Sequence edits in a nanobody designed against Pseudomonas HigA

The target was the Pseudomonas killer suppression protein HigA, or possibly one domain of it: MSLDISYSDKKLRNICEKESVAKRHFPLAVVRTLHRRIDDICAADDLFDLPVTLDFLSRIPPGSFSIALSEGYSALFCAVDQKMPTDVHGNVNWQMVRRIKLVEISRDA

The starting binder was a nanobody (VHH): DVQLVESGGGLVQPGGSLRLSCAASESIFFIYVMAWYRQGPGEQRELVAVILSPDIIDYADSVKGRFTISRDNAKNMVYLLMSNLRPEDTAVYYCNRLRGGPWGQGTQVTVSS

Predicted complex (target, then binder):
């Protein structure tokens, strides 16, 4: 009953799994925060167990959120549950989301 | 930052097709969610299509079923295949990261009989 994380691209997965790969692309503080967040996700039962504020992005596209990293970077995720959990109004029920995909790591423009 | 060059626009009759291309700088293209936007005469720039991953794609309602976004990370390219074009699709088309960034020159699409 834990969160399951996947990646939009094999190179992005490598960045998330290997510090030596990640630090070629990002400052070390960002890399360590990223890997700490990935560990938090892997240990959590749901998104609200995470020790960080989530920024839910209803317009990008339905079922997305971001997590702040250090130095103005953020990680963007989308929900990928096979059957999307929704509330009575049709909005994503984020407490029930169990599968997420990392789709972007970027500095705010 | 990623530099983006749009191409493939032109004049086409209603019902026609065009394939737009967006060439991106090489280094970290694969970590960005890419999108196509358009801006018609006197209008605000609007999101047209977004590709979060090969299997997670979304479209504006006005183009759904007619436009197809795709990308090739090996070539640092993103594409927009436009079919069954209508006069209201006339606009300058831009690609960019979904979360924003510097805009390119765009590519003009004109749908006129």
């Amino acid at each position: 009953m834990s969160l399951d994380i996947s990646y939009s691209d094999k190179k992005l997965r490598n960045i998330c799994e290997k510090e030596s790969v990640a630090k070629r692309h990002f400052p070390l503080a960002v890399v360590r925060t990223l890997h700490r967040r990935i560990d938090d996700i892997c240990a959590a039962d749901d998104l609200f167990d995470l020790p960080v504020t989530l920024d839910f992005l209803s317009r990008i596209p339905p079922g997305s959120f971001s997590i702040a990293l250090s130095e103005g970077y953020s990680a963007l995720f989308c929900a990928v549950d096979q059957k999307m959990p929704t509330d009575v109004h049709g909005n994503v029920n984020w407490q029930m989301v169990r599968r997420i995909k990392l789709v972007e790591i970027s500095r705010d423009a | 930052d990623v530099q983006l060059v749009e191409s493939g626009g032109g004049l086409v009759q209603p019902g026609g097709s065009l394939r737009l291309s967006c060439a991106a700088s090489e280094s970290i293209f694969f970590i960005y969610v890419m999108a196509w936007y358009r801006q018609g005469p006197g209008e605000q720039r609007e999101l047209v299509a977004v590709i979060l991953s090969p299997d997670i794609i979304d479209y504006a309602d006005s183009v759904k079923g007619r436009f197809t976004i795709s990308r090739d990370n090996a070539k640092n390219m993103v594409y927009l295949l436009m079919s069954n074009l209508r006069p209201e699709d006339t606009a300058v088309y831009y690609c960019n990261r979904l979360r924003g960034g510097p805009w390119g020159q765009g590519t003009q699409v004109t749908v006129s009989s």

In the starting model, the nanobody's CDR1 lay along the target strand carrying Val103, Glu104 and Ile105, and reached Lys11, Ile15 and Phe26 in and beside the helices. CDR2 met target Ser8, Pro61, Cys78, Lys101 and Val103, while CDR3 touched target Ile60 and Asp108. All structures and binding effects were computed, and none was measured. Residues are numbered sequentially along each chain, not by an antibody scheme. Each step edited the incumbent, the best design up to that point, and was compared with it.

Step 1. Leu98Glu and Arg99Lys were made in CDR3, where Leu98 had rested against target Ile60 and Arg99 had formed a salt bridge with target Asp108. The variant underperformed severely in silico and was dropped. It could not be placed reliably on the target. A carboxylate beside the nonpolar Ile60 was a plausible cause, although the two edits were not separated.

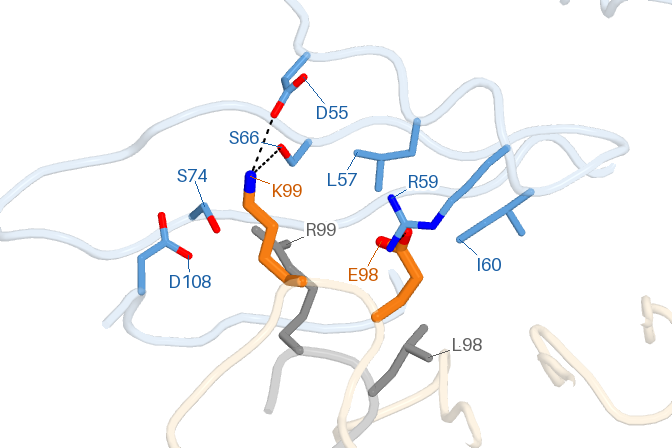
Leu98Glu and Arg99Lys, with old side chains in gray, new ones in orange, and target residues including Arg59, Ile60 and Asp108 in blue. The close-ups each come from a single predicted structure, whose polar contacts are dashed; a bond that most other predictions lack is treated as absent in the text.

Step 2. Val33Pro in CDR1 was paired with Asp58Tyr in CDR2. Val33 had contacted target Val103 and hydrogen-bonded through its backbone to target Glu104; Asp58 had touched target Pro61. The pair was predicted to be highly damaging and was not kept. No dependable complex emerged. Proline lacks an amide hydrogen and restricts the backbone, so it may have broken the bond to Glu104.

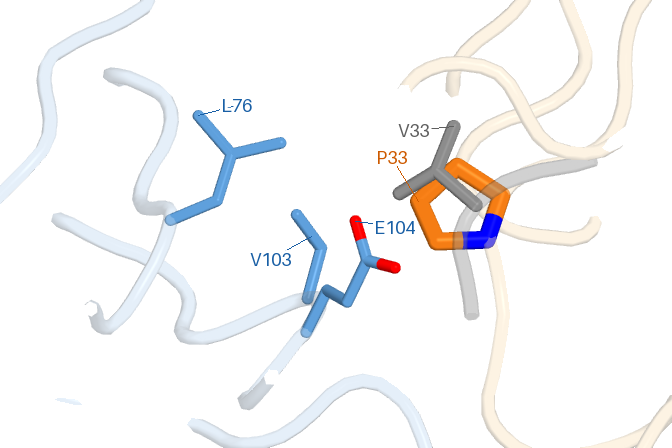
Val33Pro beside target Leu76, Val103 and Glu104.

Step 3. CDR1 received Ile28Asn and Ile31Val. Ile28 had only grazed target His25, whereas Ile31 had packed against target Phe26 and shared a backbone hydrogen bond with target Ile105. This design outperformed the incumbent in silico and replaced it. Asn28 lay against His25 and hydrogen-bonded to it. Val31 kept both earlier contacts and, along with binder Phe30, reached target Leu12. A polar partner for the histidine, closer seating of a smaller side chain, or both could explain the gain.

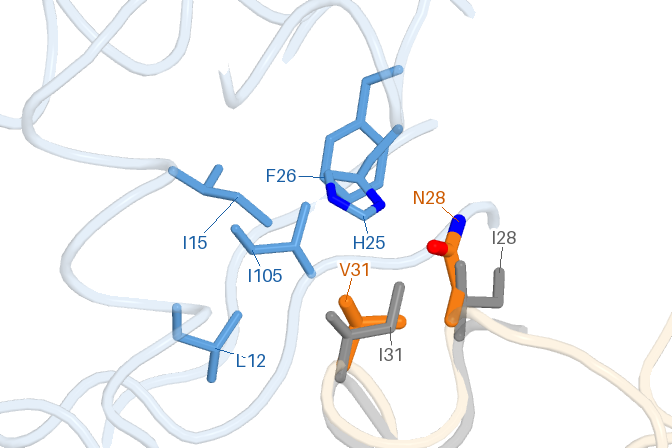
Ile28Asn and Ile31Val with target Leu12, His25, Phe26 and Ile105.

Step 4. Tyr32Val and Leu98Ile replaced a CDR1 residue lying on target Ser106 and a CDR3 residue lying on target Ile60. Predicted to be damaging, the edits were discarded. Val32 touched target Glu104 instead, Ile98 stayed on Ile60, and binder Ile56 gained target Val80 and Lys101. These contacts perhaps failed to make up for the broad tyrosine ring.

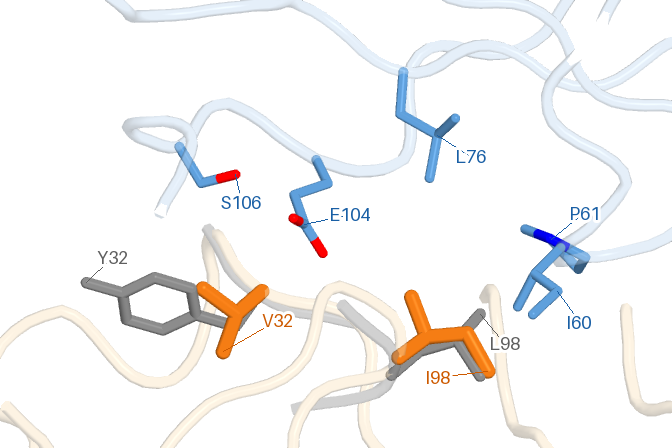
Tyr32Val and Leu98Ile with target Ile60, Glu104 and Ser106.

Step 5. The edits were Pro54Ser in CDR2 and Arg99Pro in CDR3. Pro54 had scarcely reached target Ser8, while Arg99 had hydrogen-bonded to target Ser74, lain against Glu104 and paired with Asp108. The variant fell far below the incumbent in silico and was dropped. Its binding mode was unresolved, possibly because proline offers neither the reach nor the charge of arginine.

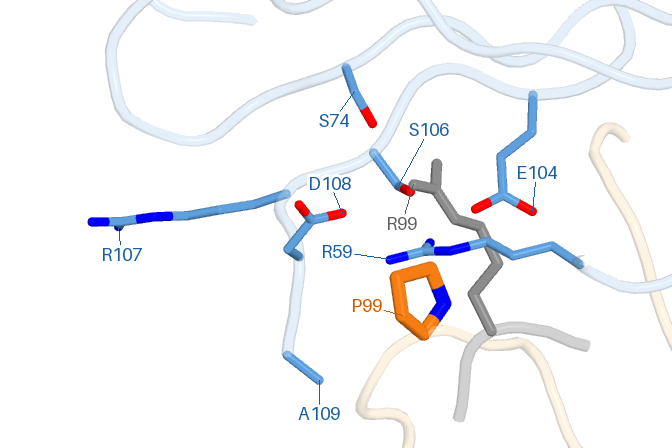
Arg99Pro, laid onto the earlier design's pose, near target Ser74, Glu104 and Asp108.

Step 6. Phe30Leu was combined with Arg97Thr. In CDR1, Phe30 had covered the target's helical residues Lys11, Leu12, Ile15 and His25; in CDR3, Arg97 had brushed target Ser106 and Arg107. The combination was predicted to be strongly damaging, and the incumbent stayed. No reliable placement was found. Loss of the ring seemed the likelier cause, since leucine spans less of such a surface.

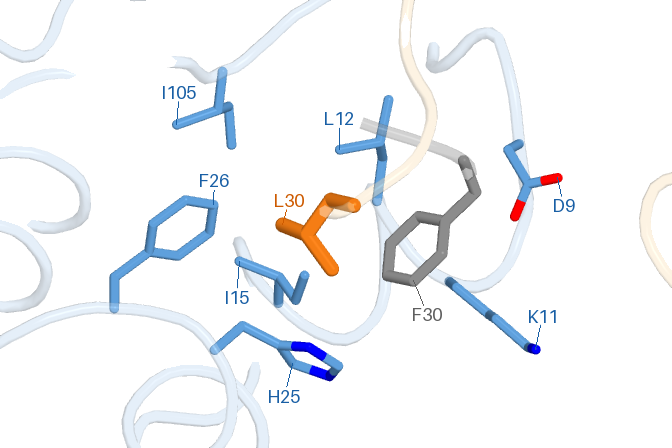
Phe30Leu, superposed on the earlier design's pose, with target Lys11, Leu12, Ile15 and His25.

Step 7. Leu52Lys and Leu98Tyr changed a CDR2 leucine seated on target Pro61, Cys78 and Val103 and the CDR3 leucine on target Ile60. The design underperformed by a wide margin in silico and was set aside. Its position on the target was uncertain. Burying a lysine charge in a nonpolar patch would probably be costly, though the tyrosine may have contributed.

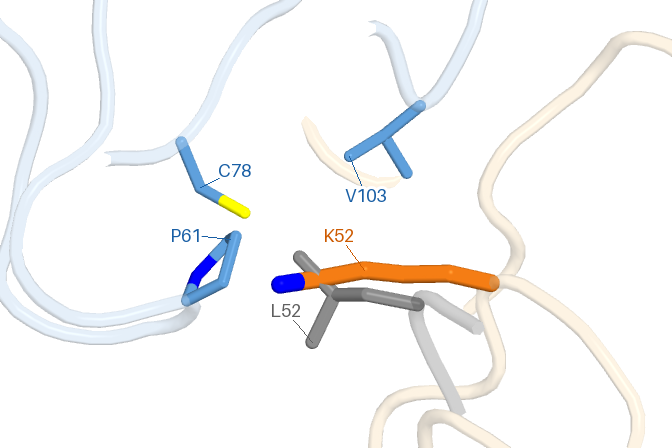
Leu52Lys beside target Pro61, Cys78 and Val103.

Step 8. Phe30Ala and Tyr32Phe were introduced in CDR1, where Phe30 had contacted target Lys11, Leu12, Ile15 and His25, and Tyr32 target Ser106. Severe damage was predicted, and neither edit was retained. The model gave no trustworthy interface. Alanine removed an entire ring, presumably a greater loss than the hydroxyl at position 32.

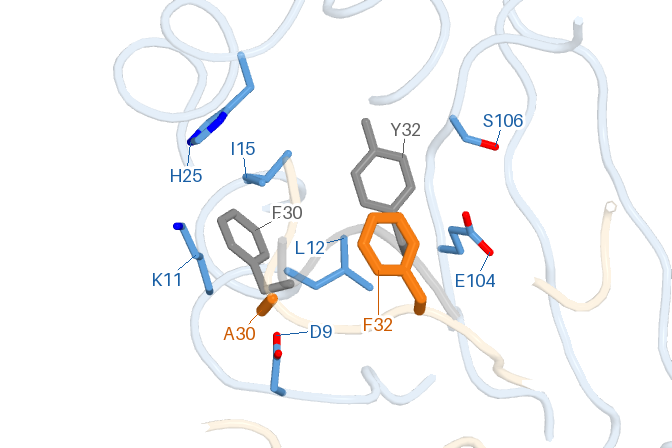
Phe30Ala and Tyr32Phe with target Leu12, Ile15, His25 and Ser106.

Step 9. Asn28His in CDR1 accompanied Pro54Asn in CDR2. Asn28 had touched and hydrogen-bonded to target His25, and Pro54 had marginal contact with target Ser8. In silico the variant greatly underperformed the incumbent, which was retained. No complex was modelled with confidence. Histidine may have fitted poorly against His25, or CDR2 may have needed the rigidity of proline, also removed in step 5.

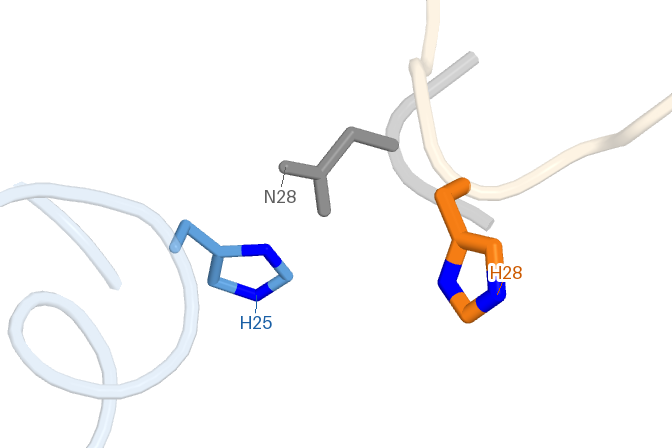
Asn28His beside target His25.

Step 10. Asp58Tyr was made alone, at a CDR2 position that had no consistent target contact in the incumbent. The edit was predicted to be advantageous and was carried forward. Tyr58 packed against target Ile60, probably because an aromatic ring could cover a nonpolar side chain that a short carboxylate could not. This pointed to Val33Pro as the main liability in step 2.

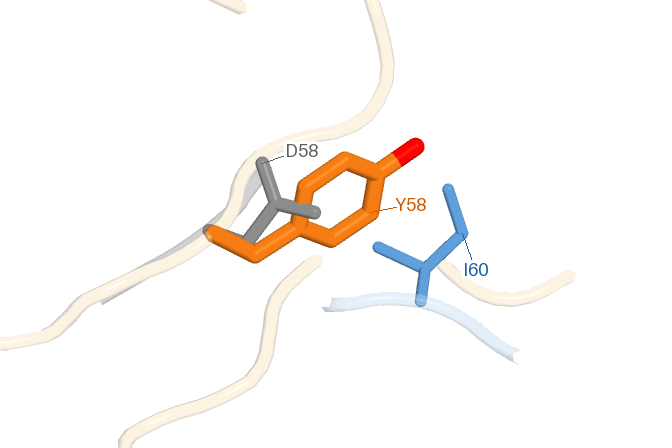
Asp58Tyr next to target Ile60.

Step 11. Val31His and Asp55Ala were applied together. Val31 in CDR1 had touched target Leu12 and bonded to the backbone of target Ile105; Asp55 in CDR2 had formed a salt bridge with target Lys101. The result underperformed heavily in silico and was discarded. His31 merely grazed target Glu104, Ala55 had no stable partner, and binder Asn28 and Phe30 left target His25. Binder Ile56 gained target Cys78, and binder Arg97 gained target Glu104 and Ser106. The nanobody had apparently shifted, whether from a polar ring in a nonpolar site or from the missing salt bridge.

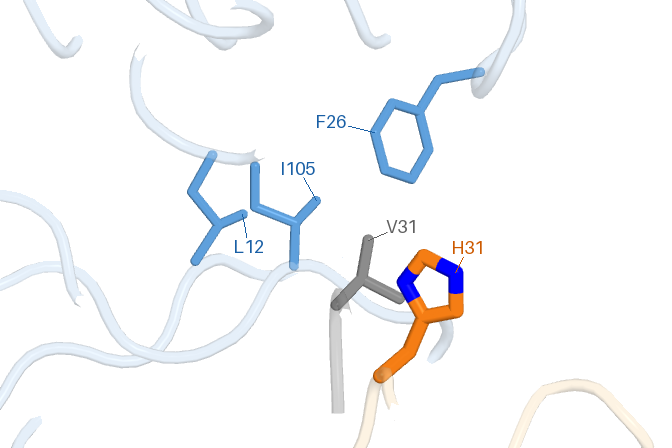
Val31His with target Leu12, Phe26 and Ile105.

Step 12. Leu52Thr and Ser53Lys altered adjacent CDR2 residues, the first in contact with target Pro61, Cys78 and Val103, the second with target Ser8. They were predicted to be very damaging and were not adopted. The variant found no well-defined orientation. Threonine may have covered the nonpolar patch poorly, and lysine may have been crowded or repelled near target Lys101.

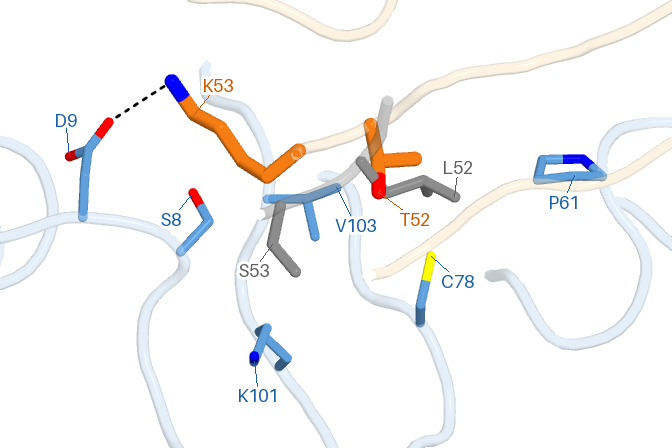
Leu52Thr and Ser53Lys with target Ser8, Pro61, Cys78, Lys101 and Val103.

Step 13. Phe30Leu and Tyr32Asp replaced the CDR1 rings that had lain on target Lys11, Leu12, Ile15 and His25 and on target Ser106, respectively. The incumbent far outperformed this variant in silico and remained. Leu30 made no lasting contact, and Asp32 sat near the like charge of target Glu104. Binder Val33 gained packing on Glu104, but binder Asn28 lost target His25 and binder Val31 lost its bond to target Ile105. Poorer packing and repulsion probably combined to dislodge the loop.

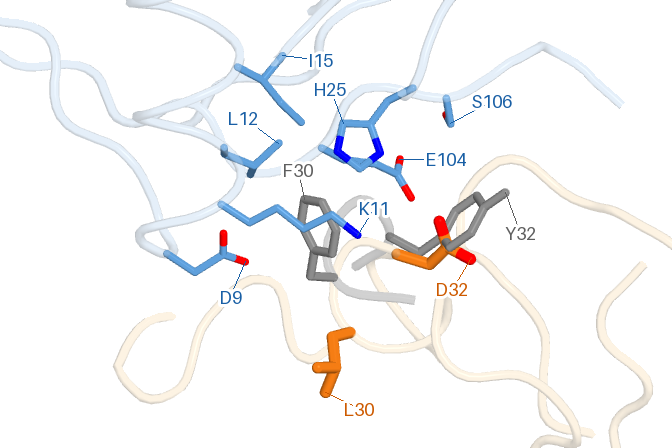
Phe30Leu and Tyr32Asp with target Leu12, Ile15, His25, Glu104 and Ser106.

Step 14. Val31Phe alone enlarged the CDR1 residue that had touched target Leu12 and paired with the backbone of target Ile105. It underperformed in silico and was not kept. Phe31 preserved both contacts and added target Ile15, His25 and Phe26, while binder Phe30 gained target Asp9. However, binder Asn28 and Phe30 both lost His25, suggesting that the large ring made its contacts at its neighbors' expense.

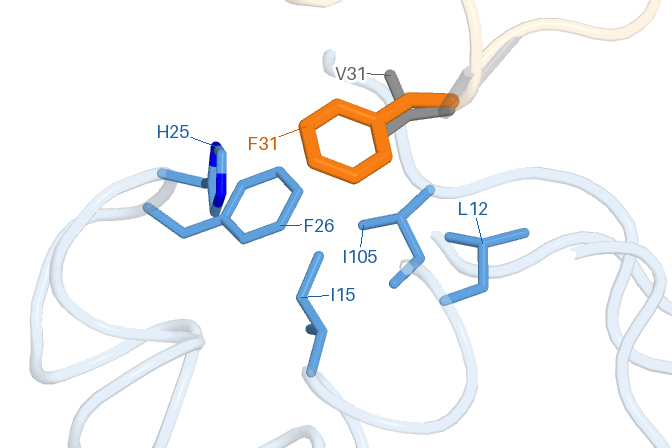
Val31Phe among target Leu12, Ile15, His25, Phe26 and Ile105.

Step 15. Tyr32Glu in CDR1 was paired with Asp55Glu in CDR2. Tyr32 had rested on target Ser106, and Asp55 had bridged to target Lys101. The prediction was of severe damage, so the incumbent stood. Glu55 kept the salt bridge, but Glu32 hardly reached target Glu104 and Ser106. Binder Phe30 lost target Leu12, although binder Asn28 and Val33 added contacts with target His25 and Glu104, respectively. As in step 13, exchanging the ring for an acid near Glu104 was a likely cost.

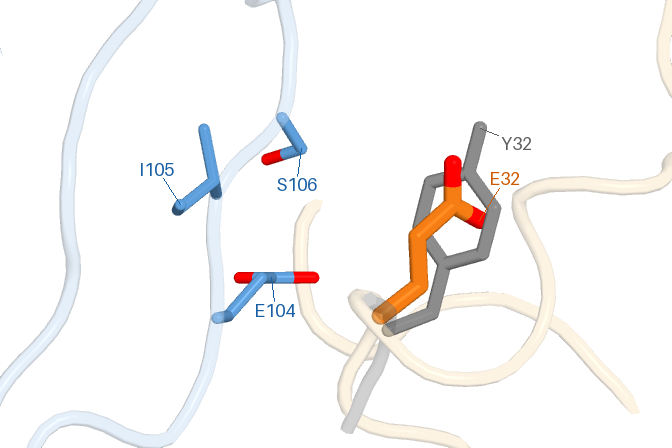
Tyr32Glu beside target Glu104, Ile105 and Ser106.

Step 16. Phe30Tyr added a hydroxyl to the CDR1 ring lying on target Lys11, Leu12, Ile15 and His25. This single edit was predicted to be damaging and was dropped. Tyr30 packed against target Asp9, Lys11, Leu12 and Ile15 and hydrogen-bonded to His25. The contacts did not explain the result; the cost of partly burying a hydroxyl was one possibility.

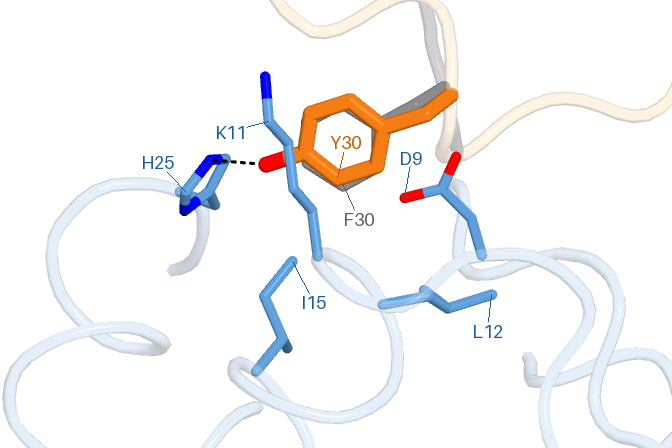
Phe30Tyr with target Asp9, Lys11, Leu12, Ile15 and His25.

Step 17. Val31Ile in CDR1 was combined with Tyr58His in CDR2. Val31 had engaged target Leu12 and the Ile105 backbone, and Tyr58 had covered target Ile60. The pair underperformed in silico and was set aside. Both positions kept their partners, with Ile31 adding target Phe26 and His58 target Pro61, so the contacts offered no clear reason. Extra bulk at 31 or a more polar ring at 58 may have been responsible.

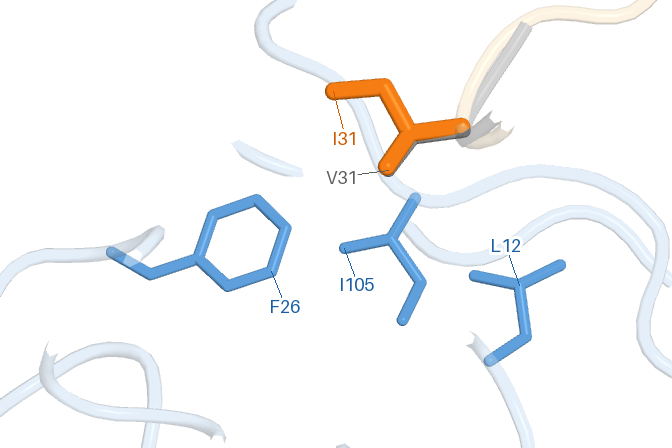
Val31Ile near target Leu12, Phe26 and Ile105.

Step 18. Arg97Lys and Leu98Phe were made in CDR3. In the incumbent, Arg97 had only skimmed target Ser106 and Arg107, and Leu98 target Ile60 and Pro61. Predicted to be advantageous, both edits entered the incumbent. Phe98 packed against target Arg59 and Ile60, whereas Lys97 had no persistent partner. Binder Val31, Val33 and Arg99 gained packing on target Phe26, Glu104 and Leu76, respectively. The larger ring plausibly closed a gap at the target loop, but neither edit was tested alone.

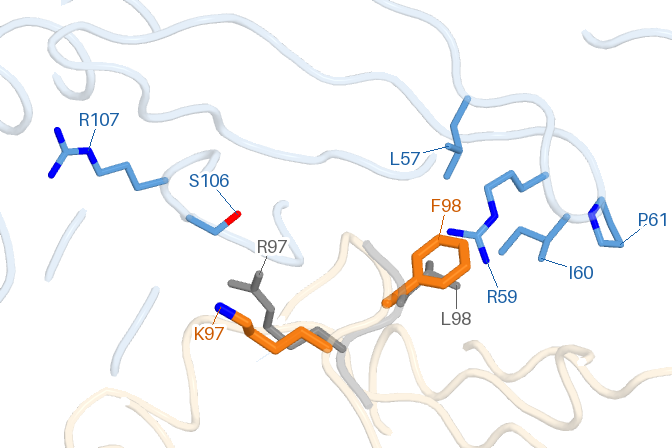
Arg97Lys and Leu98Phe with target Arg59, Ile60, Pro61, Ser106 and Arg107.

Step 19. Val33Ile in CDR1 accompanied Arg99Lys in CDR3. Val33 had contacted target Val103 and Glu104, with a backbone hydrogen bond to the latter. Arg99 had hydrogen-bonded to target Ser74 and Ser106, lain on Leu76 and Glu104, and formed a salt bridge with Glu104. The variant underperformed in silico and was not adopted. Ile33 kept the valine's contacts, but Lys99 only touched Ser106 and paired with target Asp108. Binder Leu52 traded target Cys78 for Pro61, and binder Val31 and Tyr58 lost target Phe26 and Pro61, respectively. Lysine probably could not reproduce the guanidinium group's bonding network, though the bulkier Ile33 may also have moved its neighbors.

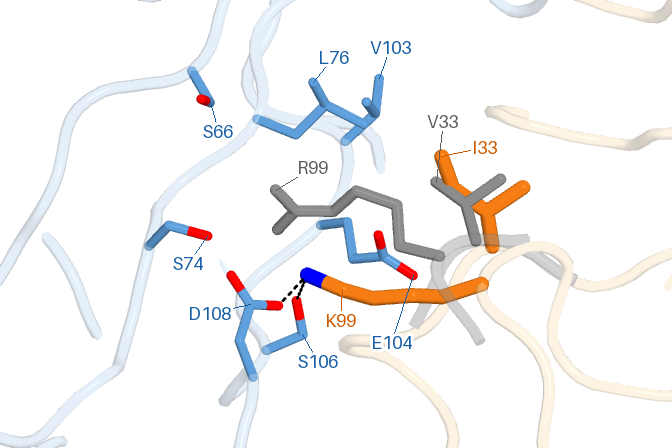
Val33Ile and Arg99Lys with target Ser74, Leu76, Val103, Glu104, Ser106 and Asp108.

The best design came from step 18 and carried Ile28Asn, Ile31Val, Asp58Tyr, Arg97Lys and Leu98Phe. It far outperformed the starting nanobody in silico, and its interface was modelled with confidence.

Its sequence was: DVQLVESGGGLVQPGGSLRLSCAASESNFFVYVMAWYRQGPGEQRELVAVILSPDIIYYADSVKGRFTISRDNAKNMVYLLMSNLRPEDTAVYYCNKFRGGPWGQGTQVTVSS

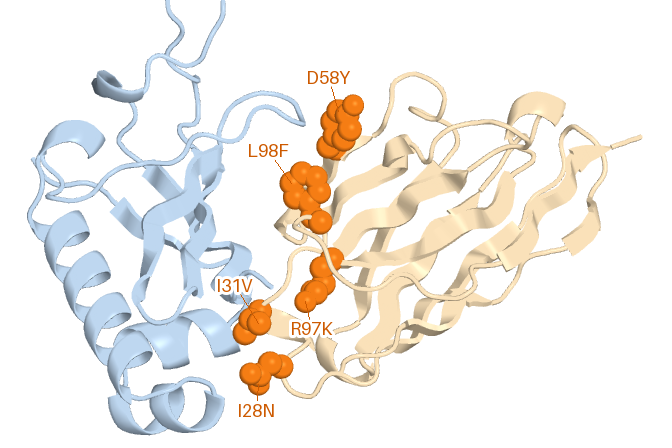
The whole final complex, with the target in pale blue, the binder in pale orange, and side chains that differ from the start as orange spheres.

Overall, the predictions favored a CDR1 held to the target strand by backbone hydrogen bonds from binder positions 31 and 33 to target Ile105 and Glu104, with a compact valine at each. Around them, they favored phenylalanine at 30 on the target's helical surface, a small hydrogen-bonding asparagine at 28 for target His25, and tyrosine at 32 over target Ser106. The target loop around Ile60 was best served by aromatic rings, binder Tyr58 and Phe98, and the patch at target Cys78 and Val103 by the nonpolar binder Leu52. Complementary charges completed the modelled interface, with binder Asp55 facing target Lys101 and binder Arg99 bonding to target Glu104, Ser74 and Ser106.

Single edits argued against tyrosine at binder position 30 and phenylalanine at 31, even though both added contacts. Less directly, since the edits came in pairs, the predictions disfavored losing the ring at 30, acids at 32 or 98, proline at 33, polar or charged residues at 52, and replacement of the binder's Pro54 or Arg99.